# Shaping a Nanobody to a Dictyoglomus GGDEF Domain

A glutamate stands out on one helix of our target, a GGDEF domain-containing protein from Dictyoglomus. Two arginines and a lysine follow close behind it, and a patch of nonpolar side chains lies alongside.

Target sequence: MVLEKISKIIRENIRKSDIASRWGGEEFLILLPETNLQNATLVAEAFRRKIEEANFGIDEKITVSVGVANIENNESIDSLIQRADKNLYKAKEYGKNKVVF

Starting nanobody: QVQLQESGGGLVQPGGSLRLSCAASGSISNIDMMGWYRQAPGKQREPVAISYDDGGTKYAEPVKGRFTISRDNAQNKVYLQMNSLKPEDTAVYYCWLLEEGKYEPSWGQGTQVTVSS

This is the structural model for those sequences.
């Protein structure tokens, strides 16, 4: 199953302190504690590449789009997620298979 | 602990070329990705180029066709050939790498590139 394989790639490539969850039907949320924007963006790019190169056992190429945001002073978790979701929307709009931050 | 050292920066006229070099030393496991970021005055660091472990590359749109990333896996070095330089390429250029199985990139201290008439 494609979603199960993506979940496995995520779990194998995050720290014990990181939190990964399925956020909706085909969407995942990954929380990277104590990680600045540049580092989070590179980790996201590593995930994007690993999924792009993975063999899902089908003829279709499977890719992901990623939105990244880092928490600002006194920002709620809901606001942080909204900023990441806005960047995810841009990634899908700008051609998919990319990281926006 | 991995240490990164950039070199090759300097002052160059518009249209000129520079080649940046980055040497990695210390306790290095398998390298997943290496690349370059840059930071212009008053701006956030932005990506420039990525070299993947399988030889693939990726470039930021402003540098496509002008910059070329390459790496020497035997010497743990990465290079950035910068051609047709423009004033907007003026920035501090940072080398970085991400080791396989690690989740925190290593960063160099940066090298200044100035493109001015």
């Amino acid at each position: 199953m494609v979603l199960e394989k993506i979940s496995k790639i995520i779990r194998e490539n995050i720290r014990k302190s990181d939190i990964a969850s399925r956020w909706g039907g085909e969407e995942f949320l990954i929380l990277l504690p104590e990680t600045n924007l540049q580092n989070a963006t590179l980790v996201a790019e590593a995930f994007r590449r690993k999924i792009e190169e993975a063999n899902f056992g089908i003829d279709e190429k499977i890719t992901v789009s990623v939105g990244v945001a880092n928490i600002e002073n006194n920002e709620s978790i809901d606001s942080l997620i909204q900023r990441a979701d806005k960047n995810l929307y841009k990634a899908k709009e700008y051609g998919k298979n990319k990281v926006v931050f | 602990q991995v240490q990164l050292q950039e070199s090759g920066g300097g002052l160059v006229q518009p249209g000129g070329s520079l080649r940046l070099s980055c040497a990695a030393s210390g306790s290095i496991s398998n390298i997943d990705m290496m690349g370059w970021y840059r930071q212009a005055p008053g701006k956030q660091r932005e990506p420039v180029a990525i070299s993947y472990d399988d030889g693939g590359t990726k470039y930021a749109e402003p540098v496509k066709g002008r910059f070329t990333i390459s790496r020497d896996n035997a010497q743990n070095k990465v290079y950035l050939q910068m051609n047709s330089l423009k004033p907007e390429d003026t920035a501090v250029y940072y080398c970085w790498l991400l080791e396989e199985g690690k989740y925190e990139p290593s960063w160099g201290q940066g090298t200044q590139v100035t493109v001015s008439s």

Every structure here is a computer model, and every outcome is a prediction drawn from those models, with nothing measured. Numbering runs sequentially along each chain, without antibody conventions. Each variant makes its swaps in the current lead, the best binder so far, and is compared with it.

## 1. Tyr52→Arg, Asp54→Tyr and Tyr103→Glu

In the binder's CDR2, Tyr52 hydrogen-bonds to that glutamate, target Glu45, and to Arg48, while resting on Arg49. Binder Asp54 forms a salt bridge with target Arg49, and CDR3's Tyr103 lies against target Asn13, Ile14 and Arg15. Up, down or flat: where does predicted binding go?

Result: Far down. No reliable pose emerges, so we cannot divide the blame.

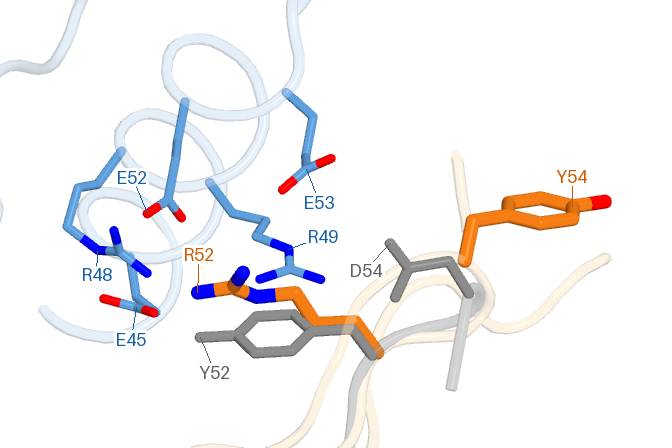
Tyr52→Arg and Asp54→Tyr overlaid on the earlier pose near target Glu45, Arg48 and Arg49, with old side chains gray, new ones orange and target residues blue. Dashes in these pictures mark polar contacts in a single prediction; only those that persist from model to model count as bonds in the text.

## 2. Tyr52→Gln

Glutamine could, in principle, make hydrogen bonds like those from Tyr52 to target Glu45 and Arg48. Should we expect improvement?

Result: No, expect a steep decline. The model cannot place the binder with confidence. Polarity alone seems insufficient, perhaps because glutamine lacks tyrosine's reach and flat ring.

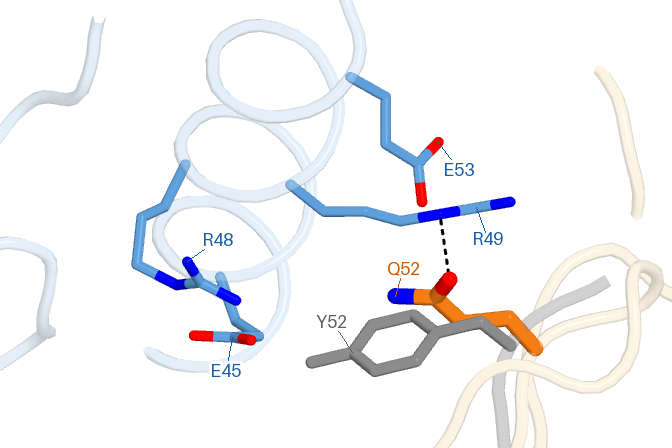
Tyr52→Gln beside target Glu45, Arg48 and Arg49.

## 3. Leu98→Ile, Tyr103→Phe and Pro105→Ser

In CDR3, Leu98 grazes target Leu42 and Ala46, Tyr103 covers target residues 13 to 15, and Pro105 rests on target Asn39 and Leu42. What happens to predicted affinity?

Result: It holds steady. Ile98 fits closer, Phe103 reaches target Val43, Ala46 and Phe47, and Ser105 hydrogen-bonds to target Asn39. Losses may offset these gains: binder Asp32 gives up its salt bridge to target Lys50, and Tyr52 its bond to target Arg48.

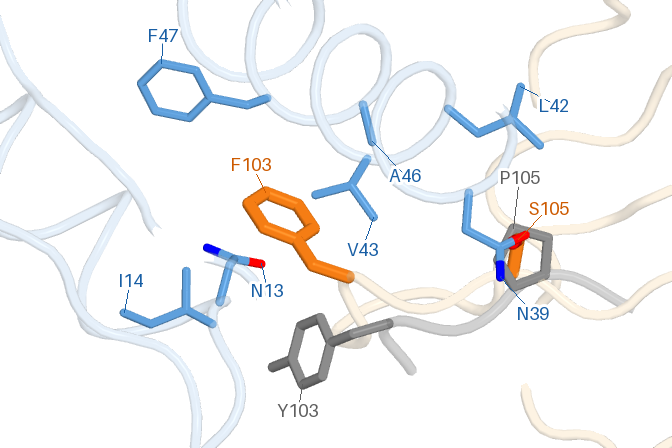
Tyr103→Phe and Pro105→Ser among target Asn13, Asn39, Val43 and Phe47.

## 4. Tyr52→Ala, Leu98→His and Tyr103→Ile

These swaps replace Tyr52's bonds to target Glu45 and Arg48, Leu98's light touch on target Leu42, and Tyr103's contact around target Ile14. Is predicted binding up, down or flat?

Result: Sharply down, with no dependable pose. Losing Tyr52 is a plausible cause, given variant 2.

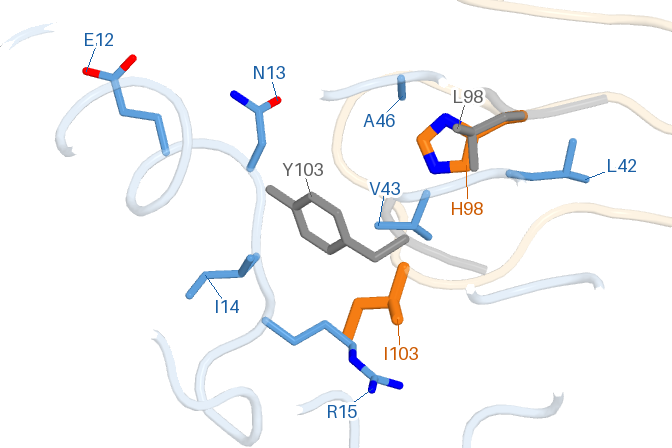
Tyr103→Ile and Leu98→His overlaid on the earlier pose near target Ile14, Arg15 and Leu42.

## 5. Lys58→Arg

CDR2's Lys58 forms a salt bridge with target Glu45, close to the like charge of target Arg48. Would we expect arginine to improve the binder?

Result: No, expect no meaningful change. Arg58 hydrogen-bonds to the backbone of target Asn97 but loses the salt bridge, apparently an even trade.

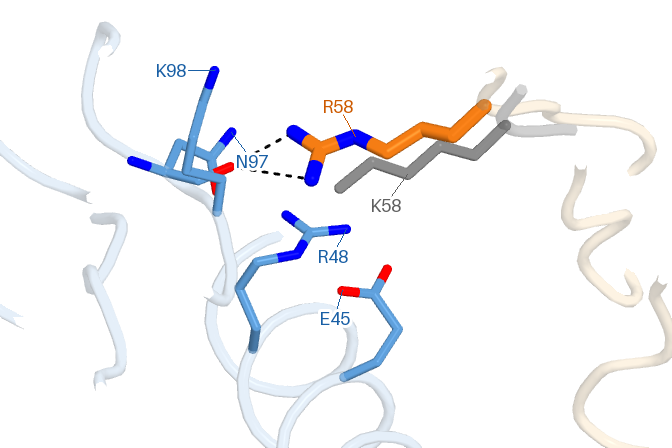
Lys58→Arg near target Glu45, Arg48 and Asn97.

## 6. Asp32→Gln, Tyr52→Glu and Tyr103→Asn

CDR1's Asp32 pairs with target Lys50, while the two tyrosines meet target Glu45 and Ile14, respectively. What becomes of modelled affinity?

Result: It falls a long way, and the pose is uncertain. An acid at 52 might repel target Glu45, though any of the swaps could contribute.

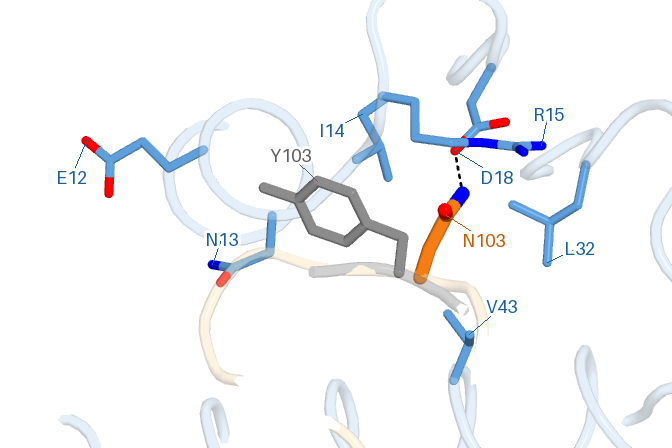
Tyr103→Asn near target Asn13, Ile14 and Arg15.

## 7. Leu98→Phe and Pro105→Met

Leu98 just reaches target Leu42 and Ala46, and Pro105 sits against target Asn39 and Leu42. With larger side chains, does predicted binding go up, go down or stay flat?

Result: Far down. No convincing complex forms in the model. There may be too little room beside target Leu42 for this added bulk.

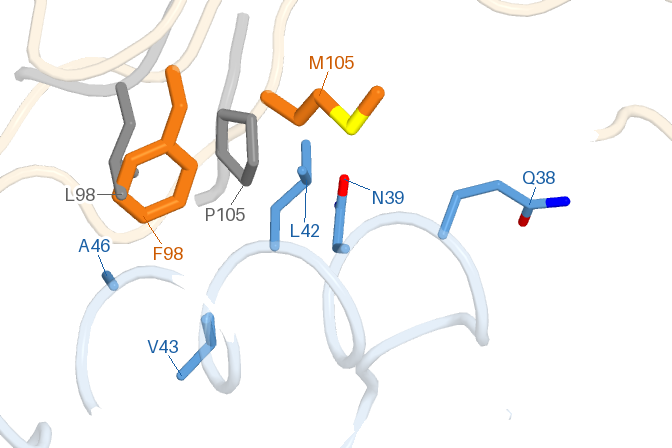
Pro105→Met and Leu98→Phe around target Asn39, Leu42 and Ala46.

## 8. Lys58→Tyr and Leu98→Ile

Lys58 supplies a positive charge to target Glu45, and Leu98 brushes target Leu42 and Ala46. Should we expect this pair to help?

Result: No, expect a decline. The pose is unreliable. Since Ile98 was tolerated in variant 3, suspicion leans toward the uncharged ring at 58.

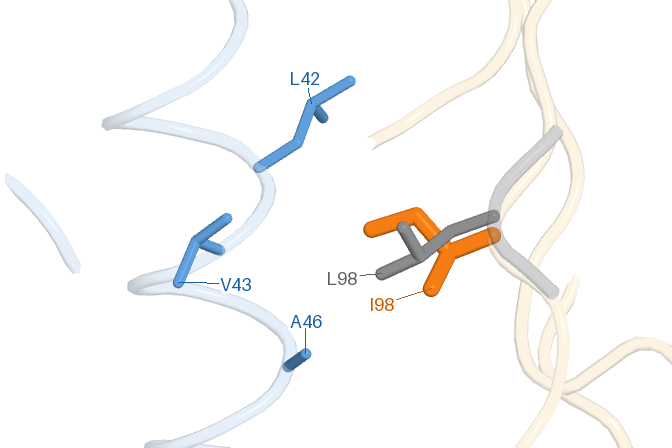
Leu98→Ile beside target Leu42, Val43 and Ala46.

## 9. Tyr103→Ile

Tyr103 lays its ring against target Asn13, Ile14 and Arg15. How does predicted affinity respond to isoleucine?

Result: It stays level. Ile103 keeps target Ile14 and Arg15 and trades Asn13 for Val43. Nonpolar bulk seems to suffice here, even without a ring.

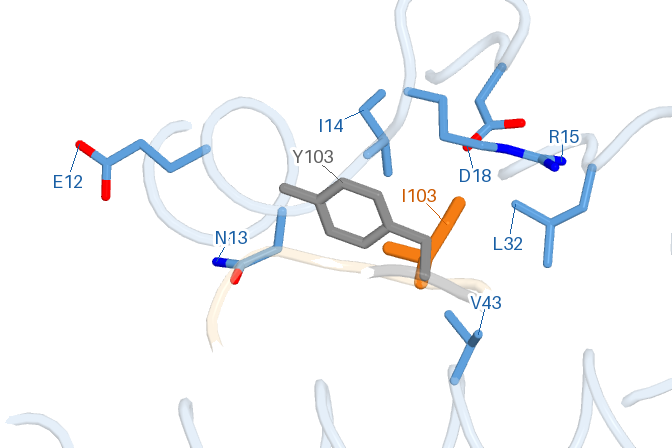
Tyr103→Ile among target Ile14, Arg15 and Val43.

## 10. Tyr52→Asp, Tyr103→Ser and Pro105→Phe

The outgoing residues contact target Glu45, Ile14 and Leu42, respectively, along with their neighbours. Up, down or flat for computed binding?

Result: Steeply down, with no trustworthy pose. The loss of Tyr52 could be enough, so we learn little about the other swaps.

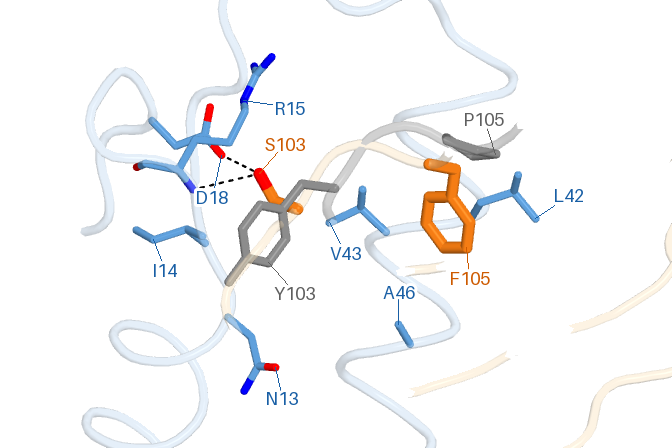
Tyr103→Ser and Pro105→Phe near target Ile14, Arg15 and Leu42.

## 11. Lys58→Arg, Tyr103→Phe and Pro105→Ala

Lys58 pairs with target Glu45, Tyr103 lies on target residues 13 to 15, and Pro105 touches target Asn39 and Leu42. Do we expect a better binder?

Result: Yes, improvement is expected, and all three swaps enter the current lead. Arg58 now holds both target Glu45 and the Asn97 backbone. Phe103 adds target Leu32 and Val43, and Ala105's backbone hydrogen-bonds to target Asn39. These gains seem to outweigh losses elsewhere, including the binder's salt bridge to target Lys50. No single swap can claim the credit.

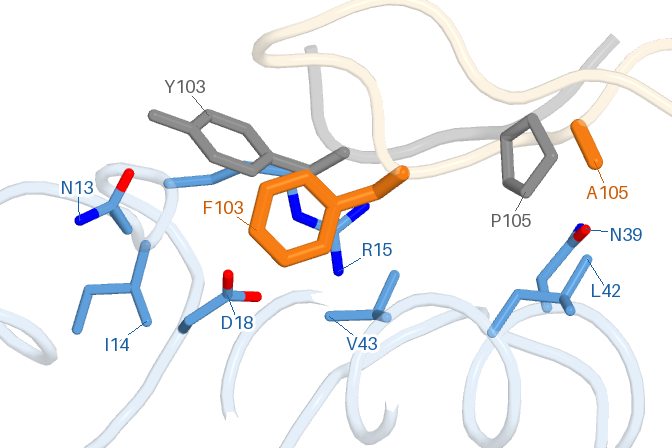
Tyr103→Phe and Pro105→Ala near target Ile14, Asn39 and Val43.

## 12. Tyr52→Phe, Arg58→Gly and Leu98→Trp

Tyr52 and Arg58 both bond to target Glu45, while Leu98 skims target Leu42 and Ala46. What happens to predicted affinity?

Result: It drops heavily, and the binder finds no settled position. Removing both polar partners of target Glu45 is a likely cost, and tryptophan may also crowd the helix.

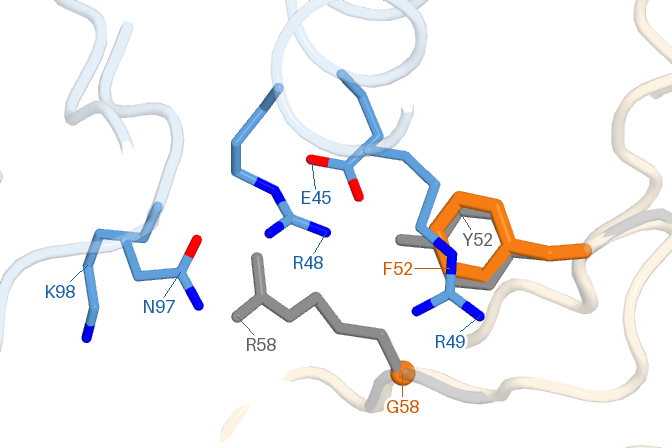
Tyr52→Phe and Arg58→Gly overlaid on the earlier pose near target Glu45, Arg48 and Asn97.

## 13. Asp54→Lys and Lys102→Pro

Asp54 pairs with target Arg49 but sits near the like charge of target Glu53. CDR3's Lys102 hardly reaches target Val43. Is predicted binding up, down or flat?

Result: Far up, and both swaps join the current lead. Lys54 rests against target Glu53, while Pro102 settles on target Asn13, Ile14 and Arg15, taking the last two from Phe103. Binder Gly55 gains a backbone hydrogen bond to target Arg49 and Asp32 regains target Lys50, though Arg58 lets go of target Asn97. Relieved repulsion and a stiffer CDR3 may both contribute.

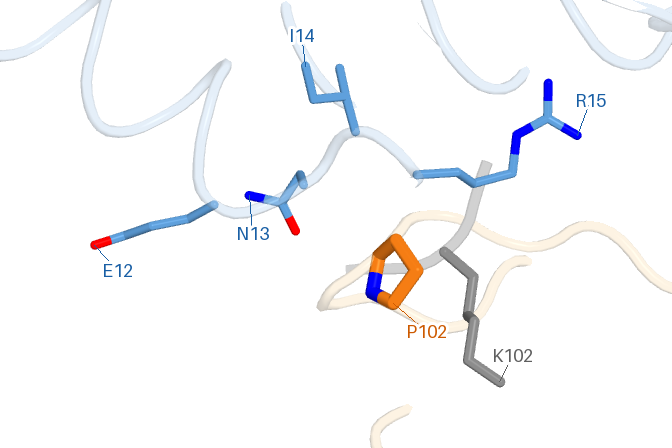
Lys102→Pro beside target Asn13, Ile14 and Arg15, with the old binder laid onto the new pose.

## 14. Tyr52→Glu and Gly56→Ala

Tyr52 hydrogen-bonds to target Glu45 and lies on Arg49, which CDR2's Gly56 only grazes. Should we expect a gain?

Result: No, expect a large decline. Glu52 still touches target Arg49, but it loses Glu45 and approaches the negative Glu53. Ala56 makes no steady contact, and Gly55's bond disappears. A new salt bridge from binder Asp32 to target Arg49 evidently cannot compensate.

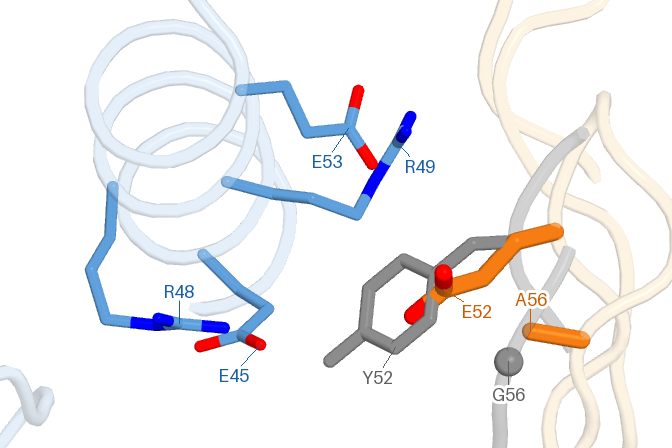
Tyr52→Glu and Gly56→Ala near target Glu45, Arg49 and Glu53.

## 15. Asp32→Phe

Asp32 forms a salt bridge with target Lys50. What does a nonpolar ring here do to predicted affinity?

Result: Affinity rises in the model, and Phe32 enters the current lead. It spreads across target Ala46, Arg49, Lys50 and Glu53. Long charged side chains have hydrocarbon stems, and covering them probably pays more than an exposed salt bridge does.

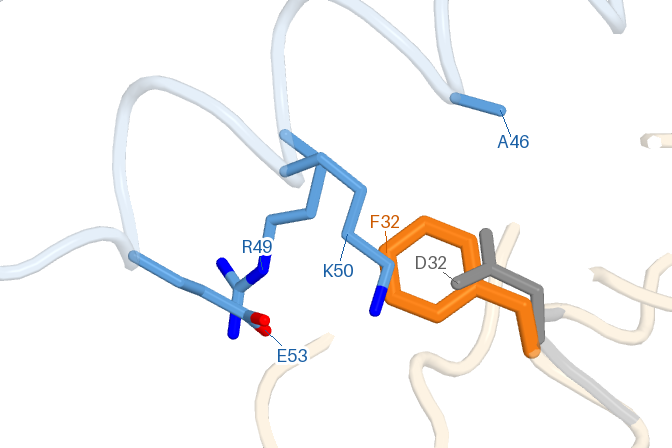
Asp32→Phe against target Ala46, Arg49, Lys50 and Glu53.

## 16. Pro102→His

Pro102 nestles against target Asn13, Ile14 and Arg15. Does histidine send modelled binding up, send it down or leave it flat?

Result: Far down. His102 makes only a glancing contact with target Val43. Phe103 shifts back toward target Ile14 and Arg15, and binder Gly101 loses its backbone bond to target Asn13. Proline likely shapes the loop as well as supplying contact.

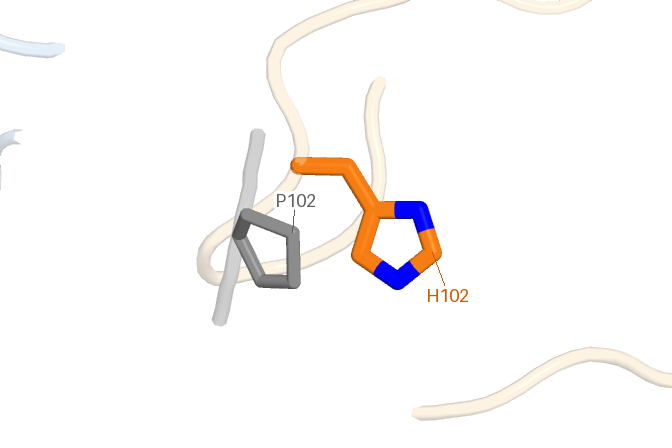
Pro102→His with the old binder laid onto the new pose, and no target residue near enough to draw.

## 17. Phe103→Glu

Phe103 now contacts target Asn13, Val43, Ala46 and Phe47, and shares a backbone hydrogen bond with Asn13. Would we expect glutamate to do better?

Result: No, expect a severe decline. Glu103 scarcely touches target Val43, and Leu98 loses its hold on target Leu42 and Val43. Although binder Glu104 gains a salt bridge to target Arg15, the nonpolar patch seems a poor home for a charge.

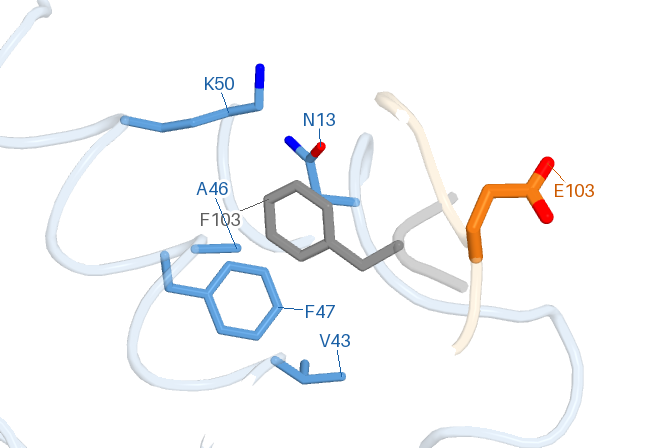
Phe103→Glu near target Asn13, Val43, Ala46 and Phe47.

## 18. Phe32→Ile and Phe103→Asn

Phe32 covers target Ala46, Arg49, Lys50 and Glu53, and Phe103 fills the patch by target Val43 and Phe47. Where does predicted affinity go?

Result: It falls sharply, leaving no credible pose. Both replacements offer less nonpolar surface, but we cannot separate their effects.

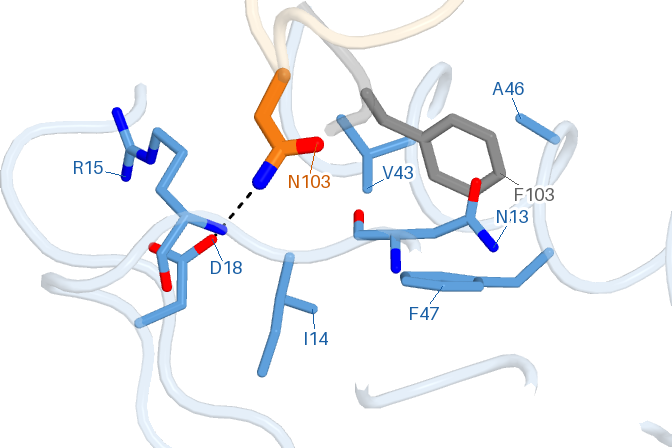
Phe103→Asn near target Asn13, Val43 and Phe47.

## 19. Gly101→Tyr and Phe103→Ser

Both CDR3 residues bond to target Asn13 through their backbones, and Phe103 also lies against target Val43, Ala46 and Phe47. Up, down or flat for predicted binding?

Result: Far down. Tyr101 merely brushes target Glu12 and Asn13, Ser103 just reaches target Arg15, and Pro102 loses target Asn13. The loop may need glycine's backbone freedom, phenylalanine's bulk, or both.

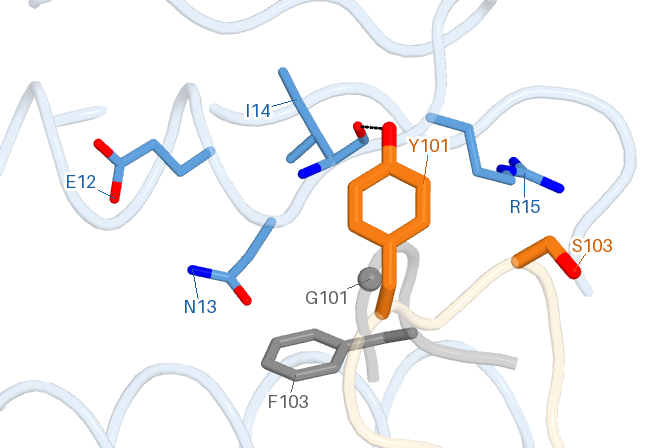
Gly101→Tyr and Phe103→Ser near target Glu12, Asn13 and Arg15, with the old binder laid onto the new pose.

## What This Target Wants

The best design is variant 15, carrying Phe32, Lys54, Arg58, Pro102, Phe103 and Ala105. Its interface is modelled with confidence, and it is predicted to bind far better than the starting nanobody.

Final sequence: QVQLQESGGGLVQPGGSLRLSCAASGSISNIFMMGWYRQAPGKQREPVAISYDKGGTRYAEPVKGRFTISRDNAQNKVYLQMNSLKPEDTAVYYCWLLEEGPFEASWGQGTQVTVSS

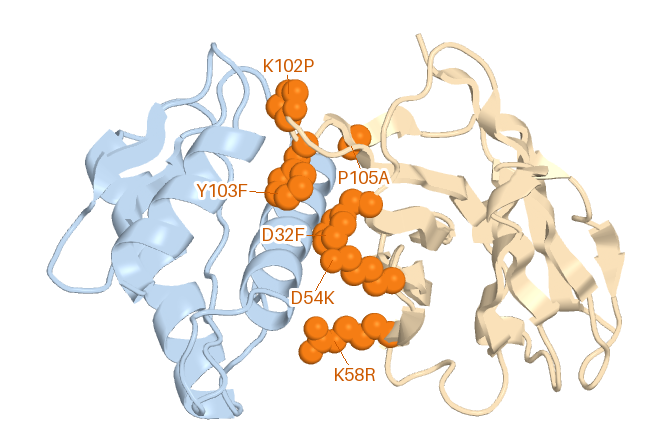
The final complex, with the target pale blue, the binder pale orange and side chains that differ from the start as orange spheres.

Around target Glu45, the predictions favor tyrosine at binder position 52 and a positive side chain at 58. At 32, they prefer an aromatic ring across the stems of target Arg49 and Lys50 to an acid. Binder Glu100 supplies a salt bridge to Lys50 in the final model.

In CDR3, they favor proline at 102 against target residues 13 to 15, flanked by Gly101 and a large nonpolar residue at 103 that reaches target Val43 and Phe47. Binder Trp96, Leu98 and framework Trp107 cover target Leu42. Lys54 and Ala105 are less certain, since each arrived with other swaps and neither makes a steady contact in the final model.

The predictions warn against replacing Tyr52 or Pro102, and against a charge at 103. Small polar residues at 103 and extra bulk at 98 or 105 also look risky, though those appear only in combinations.